A helical minibinder against a Sel1 repeat protein

The starting design was a 93-residue minibinder, modeled with its third, fourth and fifth helices against a Sel1 repeat family protein from Methanomassiliicoccales.

Target sequence: MPRIGDARSCIILGRMYWSGDGVPRDISFARALYYSAEISDDPSAVREMARMYEEGDCSTEDPVRARELMLRADELEIAALRKTERGKAAAE

Starting design: SVEDYIDQLVNLIEDPEIRERVREKARELMEKGSVSPEDVKEFVRSFEEGASLKDQLIISMIGELIRAFKKEGESPAVREKARRIVEFMKEFQ

Predicted complex (target, then binder):
Amino acid sequence: MPRIGDARSCIILGRMYWSGDGVPRDISFARALYYSAEISDDPSAVREMARMYEEGDCSTEDPVRARELMLRADELEIAALRKTERGKAAAE
Amino acid sequence: SVEDYIDQLVNLIEDPEIRERVREKARELMEKGSVSPEDVKEFVRSFEEGASLKDQLIISMIGELIRAFKKEGESPAVREKARRIVEFMKEFQ
């Protein structure tokens, strides 16, 4: 069962409400679910949202937003690698 | 203030019983020394059985905003994040 607290699950739920797959169609709620995923700290979810903006799957095509999200996903991945290498004490 | 934006998000919760429980638990999060991603997940999960998916989404946004506030305080970045979240979520009421 997709969970709201998980960014990837929000994309899955967003797609369901966007198309009305198993739920009454609700474009407004689908866009809110997508928004939750794009502002998350999950780089795979952010990168998926970037692709969706590029293709217009969640709104009118927005390549500027797509590029911003791709860059942010890269930053999240780099930050995660640095945190692992330095340990939690160095992050203080 | 970020606290004012959090209050606005709480008021968007449709179910009044859920809304008041969220207000109480959000206050508890604000009182913690720090708020981790796991704390936010636990916060959201405590409403999973009783809250609608729409209310759960608002609750998730409250948790993430509180985490940002506990990390950075009233920084311009956190205030802007709070403002954007509130404006966006009001659009979907």

The binder's fourth helix ran through the middle of the interface, setting L53, L57 and M61 against a largely nonpolar surface that included target I4, F29, A32, L33, Y35 and I39. From the fifth helix, I85 met target I39, while F88 and F92 lay along the target stretch from S28 to Y35. Around the rim, binder E48, K54 and R67 formed salt bridges with target R3, D26 and D41, respectively.

All structures and changes in binding described here were computed, and none was checked by experiment. Each variant was made by swapping binder residues in the best design so far, the incumbent, and was compared with it.

The first variant carried E64L, and the modeled complex suggested tighter binding. The glutamate, on the fourth helix, had sat near target D41, a charge of the same sign. Leucine lay against target I39 and S40 instead. The swap probably helped by both removing a repulsion and extending the nonpolar contact, although binder L53 lost touch with target Y17. This variant became the incumbent.

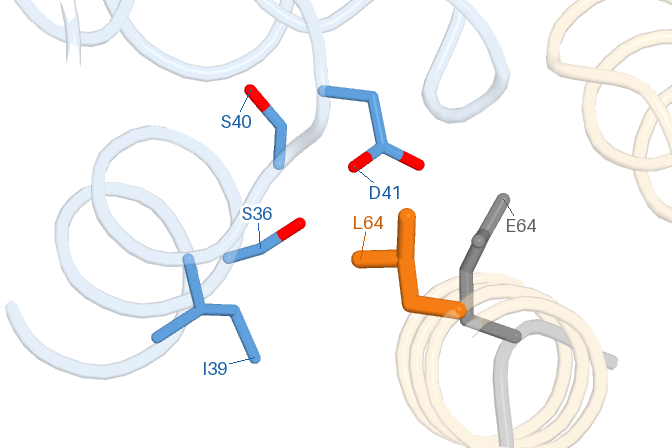
E64L beside target S36, I39, S40 and D41, with the old side chain in gray, the new one in orange and the target's residues in blue. Here and below, any dashes link polar atoms that lie close in one sampled model; the text goes by what most predictions agree on, which may be fewer bonds.

Carrying R45K/S60I, the binder was predicted to be far weaker. R45, on the third helix, had rested against target R3 despite their shared charge, and S60, on the fourth, had only grazed target I4. The variant could not be placed reliably on the target, leaving no new contacts to interpret and no way to divide the blame. It was discarded.

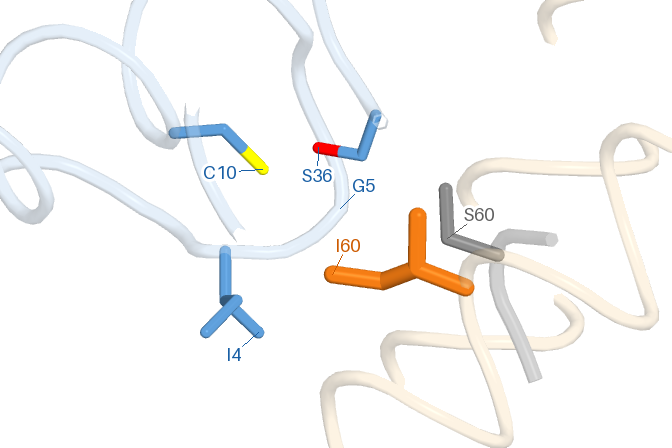
S60I with target I4, G5, C10 and S36.

R45Q/E48D appeared in the model to impair binding. Glutamine replaced the like-charge pairing with a hydrogen bond to target R3, and aspartate kept the salt bridge to that same arginine. Such seemingly favorable contacts did not explain the loss, and neither swap was retained.

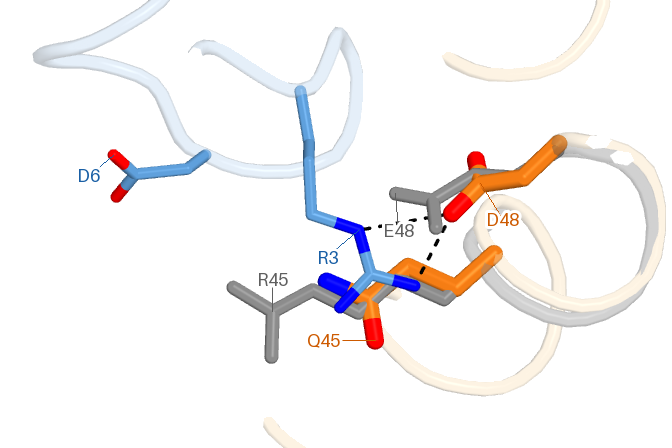
R45Q and E48D with target R3 and D6.

For L57F, the prediction was a large loss of binding. The leucine had sat at the center of the interface, among target I4, F29, A32 and L33, and with phenylalanine there no dependable complex emerged. Since this was the only swap, the site presumably fitted a branched aliphatic side chain and could not accommodate a larger, rigid ring. Leucine stayed.

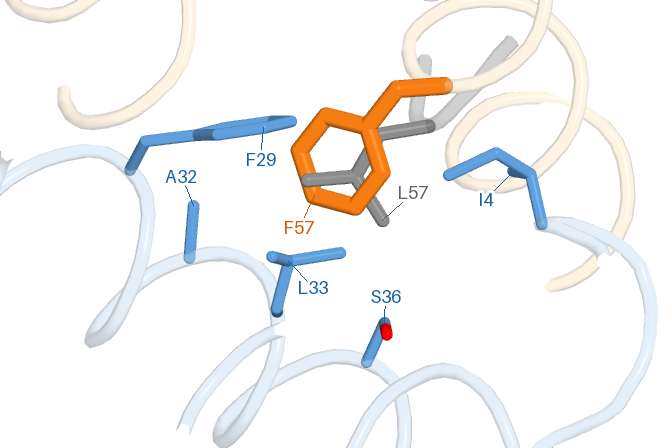
L57F among target I4, F29, A32, L33 and S36.

When L53F/K81L was modeled, the complex was severely destabilized. L53 had lain against target I4 and F29, whereas K81, on the fifth helix, had merely brushed target I39. The variant's position on the target was too uncertain to read. Crowding by the new ring was plausible, but the loss of a soluble surface lysine could also have mattered. Both swaps were dropped.

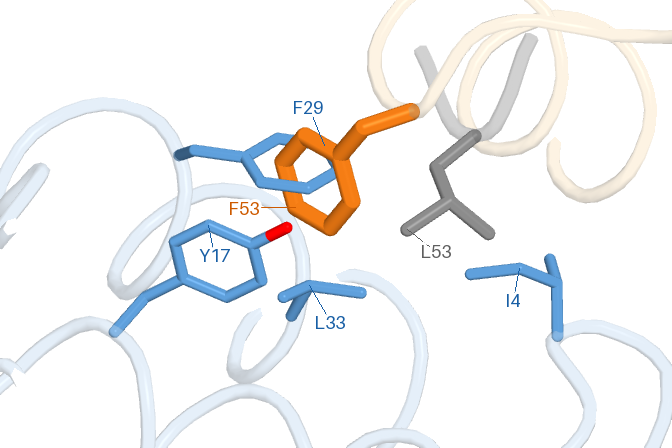
L53F with target I4, Y17, F29 and L33, the variant superimposed on the earlier design's pose.

For Q56V/R67L, the computed result was much poorer binding. Valine touched target I4, as the glutamine had. Leucine at 67, however, gave up the salt bridge to target D41 and scarcely reached that residue. Binder K71 picked up a bridge to D41 and binder E48 gained a hydrogen bond to the backbone of target G5, while binder V44 lost target I4. Taking the arginine from its acidic partner was a likely cost, though it was not tested alone. The incumbent stood.

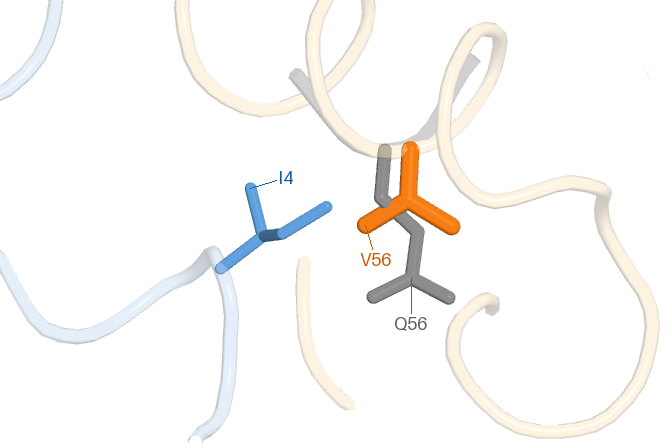
Q56V next to target I4.

With V44A, the modeled complex pointed to looser binding. The valine, on the third helix, had covered target I4 and G5 in the loop near the target's amino terminus, and alanine made no lasting contact. Binder L53 also lost target F29, although K81 and R84 gained contacts with target I39 and Y35. A lone methyl group was apparently too short to reach the loop, and valine was kept.

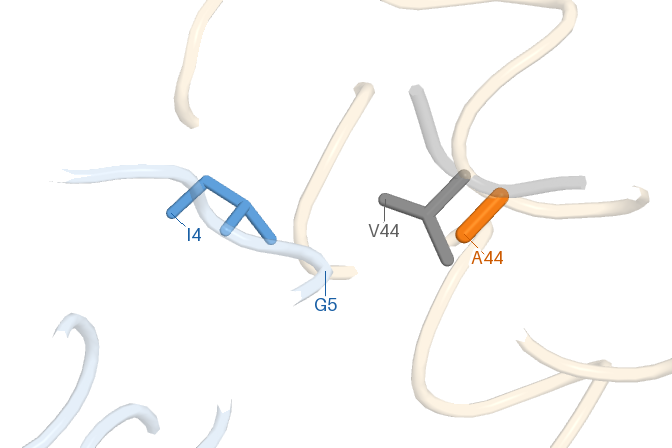
V44A opposite target I4 and G5.

A binder bearing Q56V/A68K was expected to be weaker than the incumbent. Valine again met target I4, and position 68 stayed clear of the target as either alanine or lysine. Nearby, binder V44 lost target I4 and G5, and R45 no longer rested on target R3. Both variants containing Q56V had thus loosened the hold of V44, which cast suspicion on that swap without isolating it. The pair was set aside.

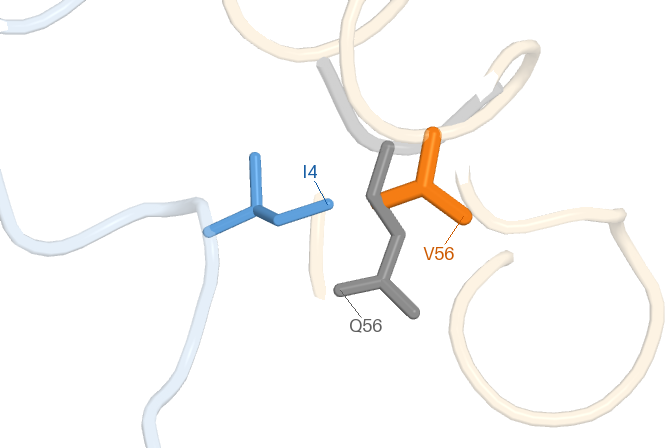
Q56V and the neighboring target residue I4.

L53I appeared to have little effect on predicted binding. Isoleucine touched target I4 and F29 just as leucine had, consistent with a site that accepted either shape of a similarly sized aliphatic group. The incumbent kept its leucine.

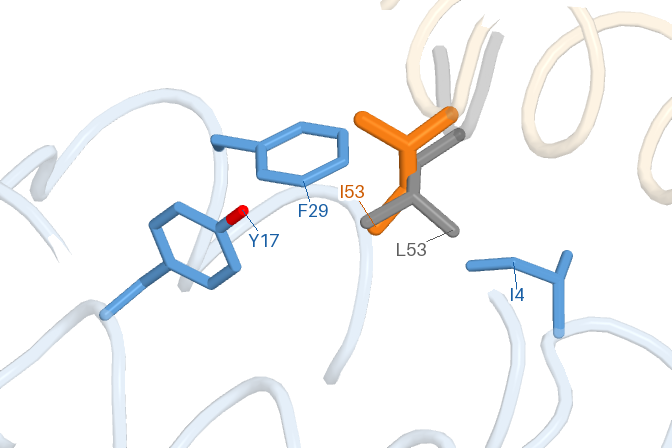
L53I with target I4, Y17 and F29.

The prediction for Q56L/M61F was essentially no change. Leucine preserved the contact with target I4, and phenylalanine kept methionine's contacts with target Y35 and S36 while adding A32 and I39. Other contacts came and went, including the loss of those from binder V44 to target I4 and from R45 to target R3. Position 61 evidently had room for a ring, but the pair brought no net benefit and was not adopted.

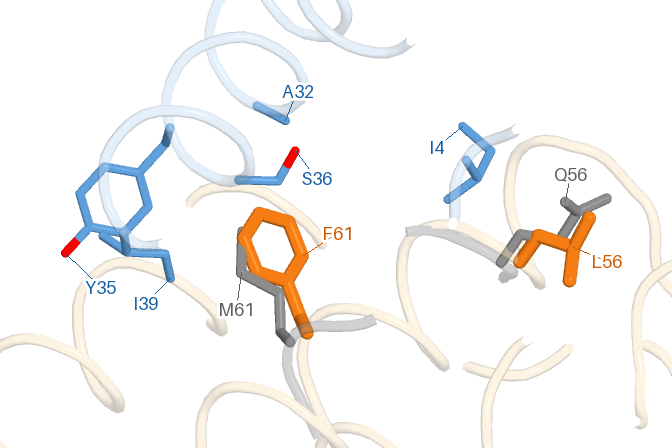
M61F and Q56L with target I4, A32, Y35, S36 and I39.

Modeling P37V/S60Y gave a more stable complex. Position 37, on the third helix, had no persistent contact before or after. At 60, where serine had hardly reached target I4, tyrosine spread across target I4, G5, D6, C10 and S36 and hydrogen-bonded to the backbone of A7. Binder K71 also bridged to target D41, and K81 hydrogen-bonded to the backbone of target I39, while Q56 lost target I4. Filling the space between the target's loop and helices was the most visible explanation, though replacing a proline might also have steadied the binder's helix. The pair entered the incumbent.

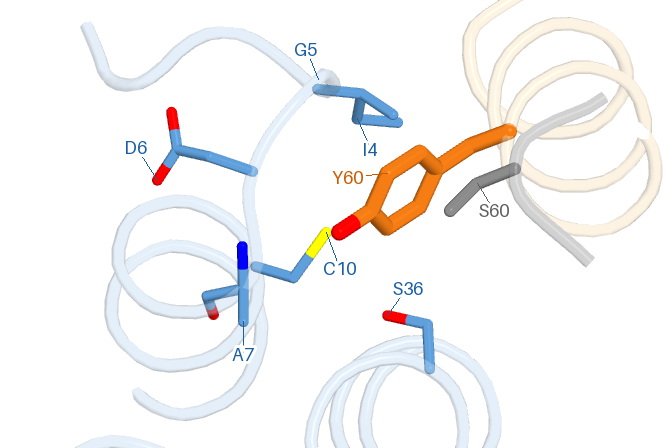
S60Y with target I4, G5, D6, A7, C10 and S36.

The computed verdict on V37G/Y60N was poorer binding. Asparagine touched target I4 and hydrogen-bonded to target S36, but surrendered the rest of the tyrosine's reach. Binder M61 and K81 also lost target I39. Glycine at 37 made no contact, yet its flexibility could have weakened the helix, so the cost could not be assigned to position 60 alone. The variant was rejected.

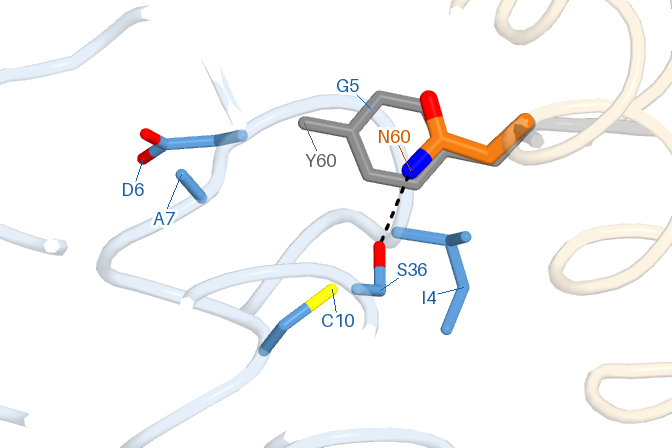
Y60N with target I4, G5, D6, A7, C10 and S36.

For E48Y/Y60G, the model suggested far looser binding and offered no trustworthy arrangement of the two proteins. The swaps removed the carboxylate that paired with target R3 and the ring that lay along the adjoining loop, and they put a glycine in the central helix. Any of these could have contributed. The incumbent was unchanged.

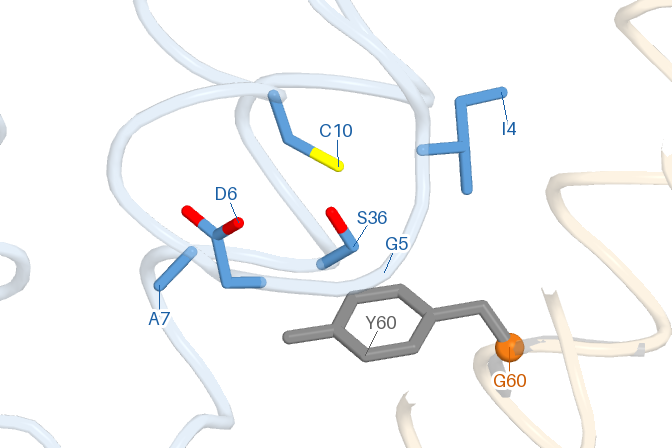
Y60G with target I4, G5, D6, A7, C10 and S36, the variant overlaid on the earlier design's pose.

With L53M/K71G, the binder was predicted to perform much like the incumbent. Leucine had by now been touching only target F29, and the longer, flexible methionine reached target I4 and L13 as well. Glycine, on the fourth helix, abandoned the lysine's salt bridge to target D41. Either both effects were small or they offset each other, and neither swap was carried forward.

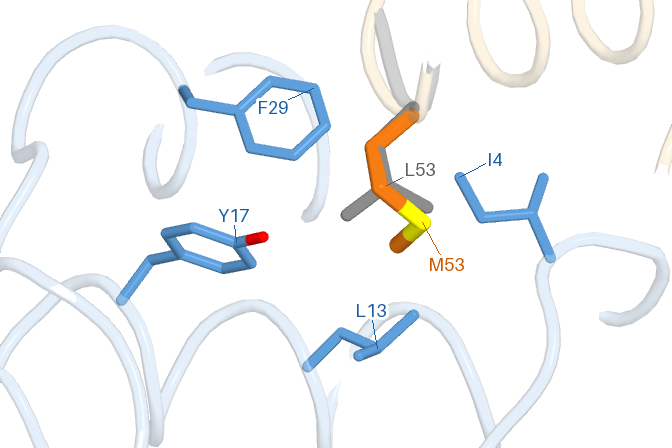
L53M with target I4, L13, Y17 and F29.

K71E/F92A appeared in the model to improve binding. Glutamate gave up the bridge to target D41 and found no regular partner. Near the end of the fifth helix, alanine touched target F29 in place of the phenylalanine's contacts with S28 and R31. Along the fourth helix, Q56, M61 and L64 gained target I4, A32 and S36, respectively, while Y60 lost target D6 and its hydrogen bond to A7. Removing the bulky ring may have let the binder settle differently, but the contacts gave no clear explanation and neither swap was isolated. This variant became the incumbent.

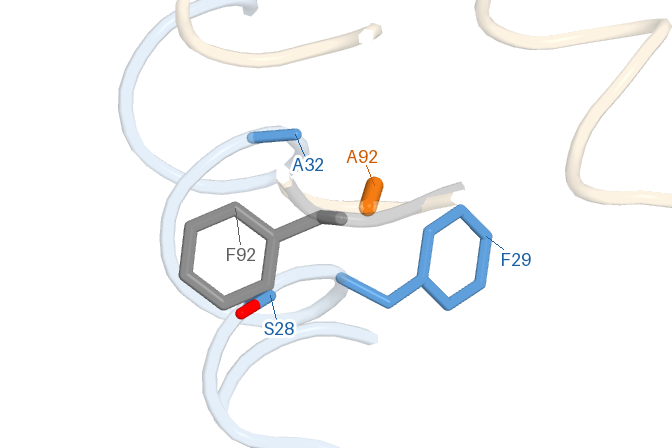
F92A with target S28, F29 and A32, the old binder superimposed on the new pose.

For Y60S/E72D, the prediction was no appreciable change. Serine lost the tyrosine's contacts with target G5, C10 and S36 and only skimmed I4, while position 72 remained away from the target. Binder V44 and L57 gained target G5 and I4, respectively, perhaps in compensation. The tyrosine therefore seemed dispensable in this background, a caution against crediting it alone for the earlier gain. The incumbent was retained.

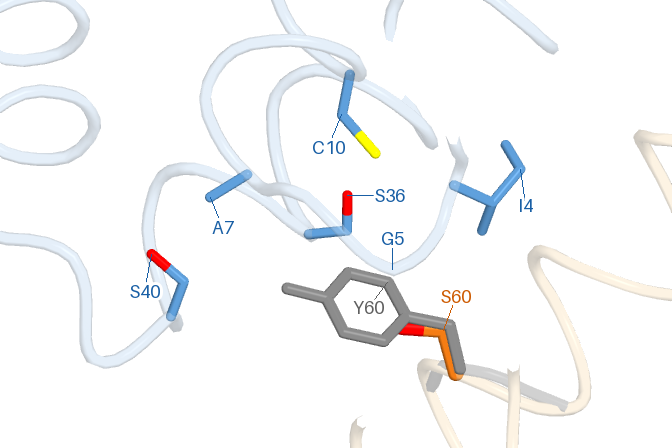
Y60S with target I4, G5, A7, C10, S36 and S40.

When K54E was modeled, the complex was about as stable as before. Reversing this charge on the fourth helix broke the salt bridge to target D26, but glutamate still lay against target F29, and binder L57 regained target I4. The bridge probably contributed little, as is common for ion pairs exposed to water. Lysine remained.

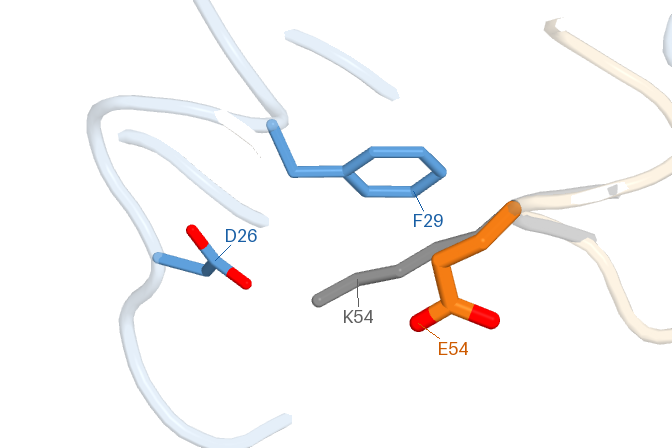
K54E with target D26 and F29.

The best design overall carried P37V/S60Y/E64L/K71E/F92A. It was predicted to bind far better than the starting design, and its interface was modeled with confidence.

Final design: SVEDYIDQLVNLIEDPEIRERVREKARELMEKGSVSVEDVKEFVRSFEEGASLKDQLIIYMIGLLIRAFKEEGESPAVREKARRIVEFMKEAQ

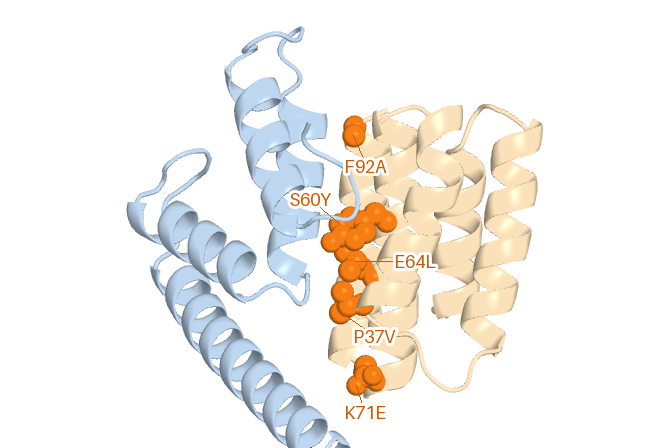
The whole final complex, with the target in pale blue, the binder in pale orange and the side chains that differ from the start as orange spheres.

For this target, the predictions favored a nonpolar center built on the binder's fourth helix. Position 57 needed leucine rather than phenylalanine against target F29, A32 and L33. Position 64 did better with leucine beside target I39 than with an acid near target D41, and position 44 needed more reach than alanine toward target I4. Position 53 accepted leucine, isoleucine or, in a paired swap, methionine against target F29, while 61 accommodated methionine or phenylalanine against target Y35 and S36. Binder I85 and F88 flanked target Y35 in the final model but were never varied.

Other preferences came from paired swaps and were less certain. Tyrosine at 60 accompanied a gain, although serine later served about as well, and alanine at 92 with glutamate at 71 accompanied another. At the rim, the predictions favored keeping binder R45 and E48 beside target R3 and binder R67 opposite target D41, whereas the salt bridges from binder 54 and 71 seemed expendable. Beyond a ring at 57 or alanine at 44, they counseled caution with a ring at 53, valine at 56, and isoleucine, asparagine or glycine at 60, each seen only in variants predicted to bind less well.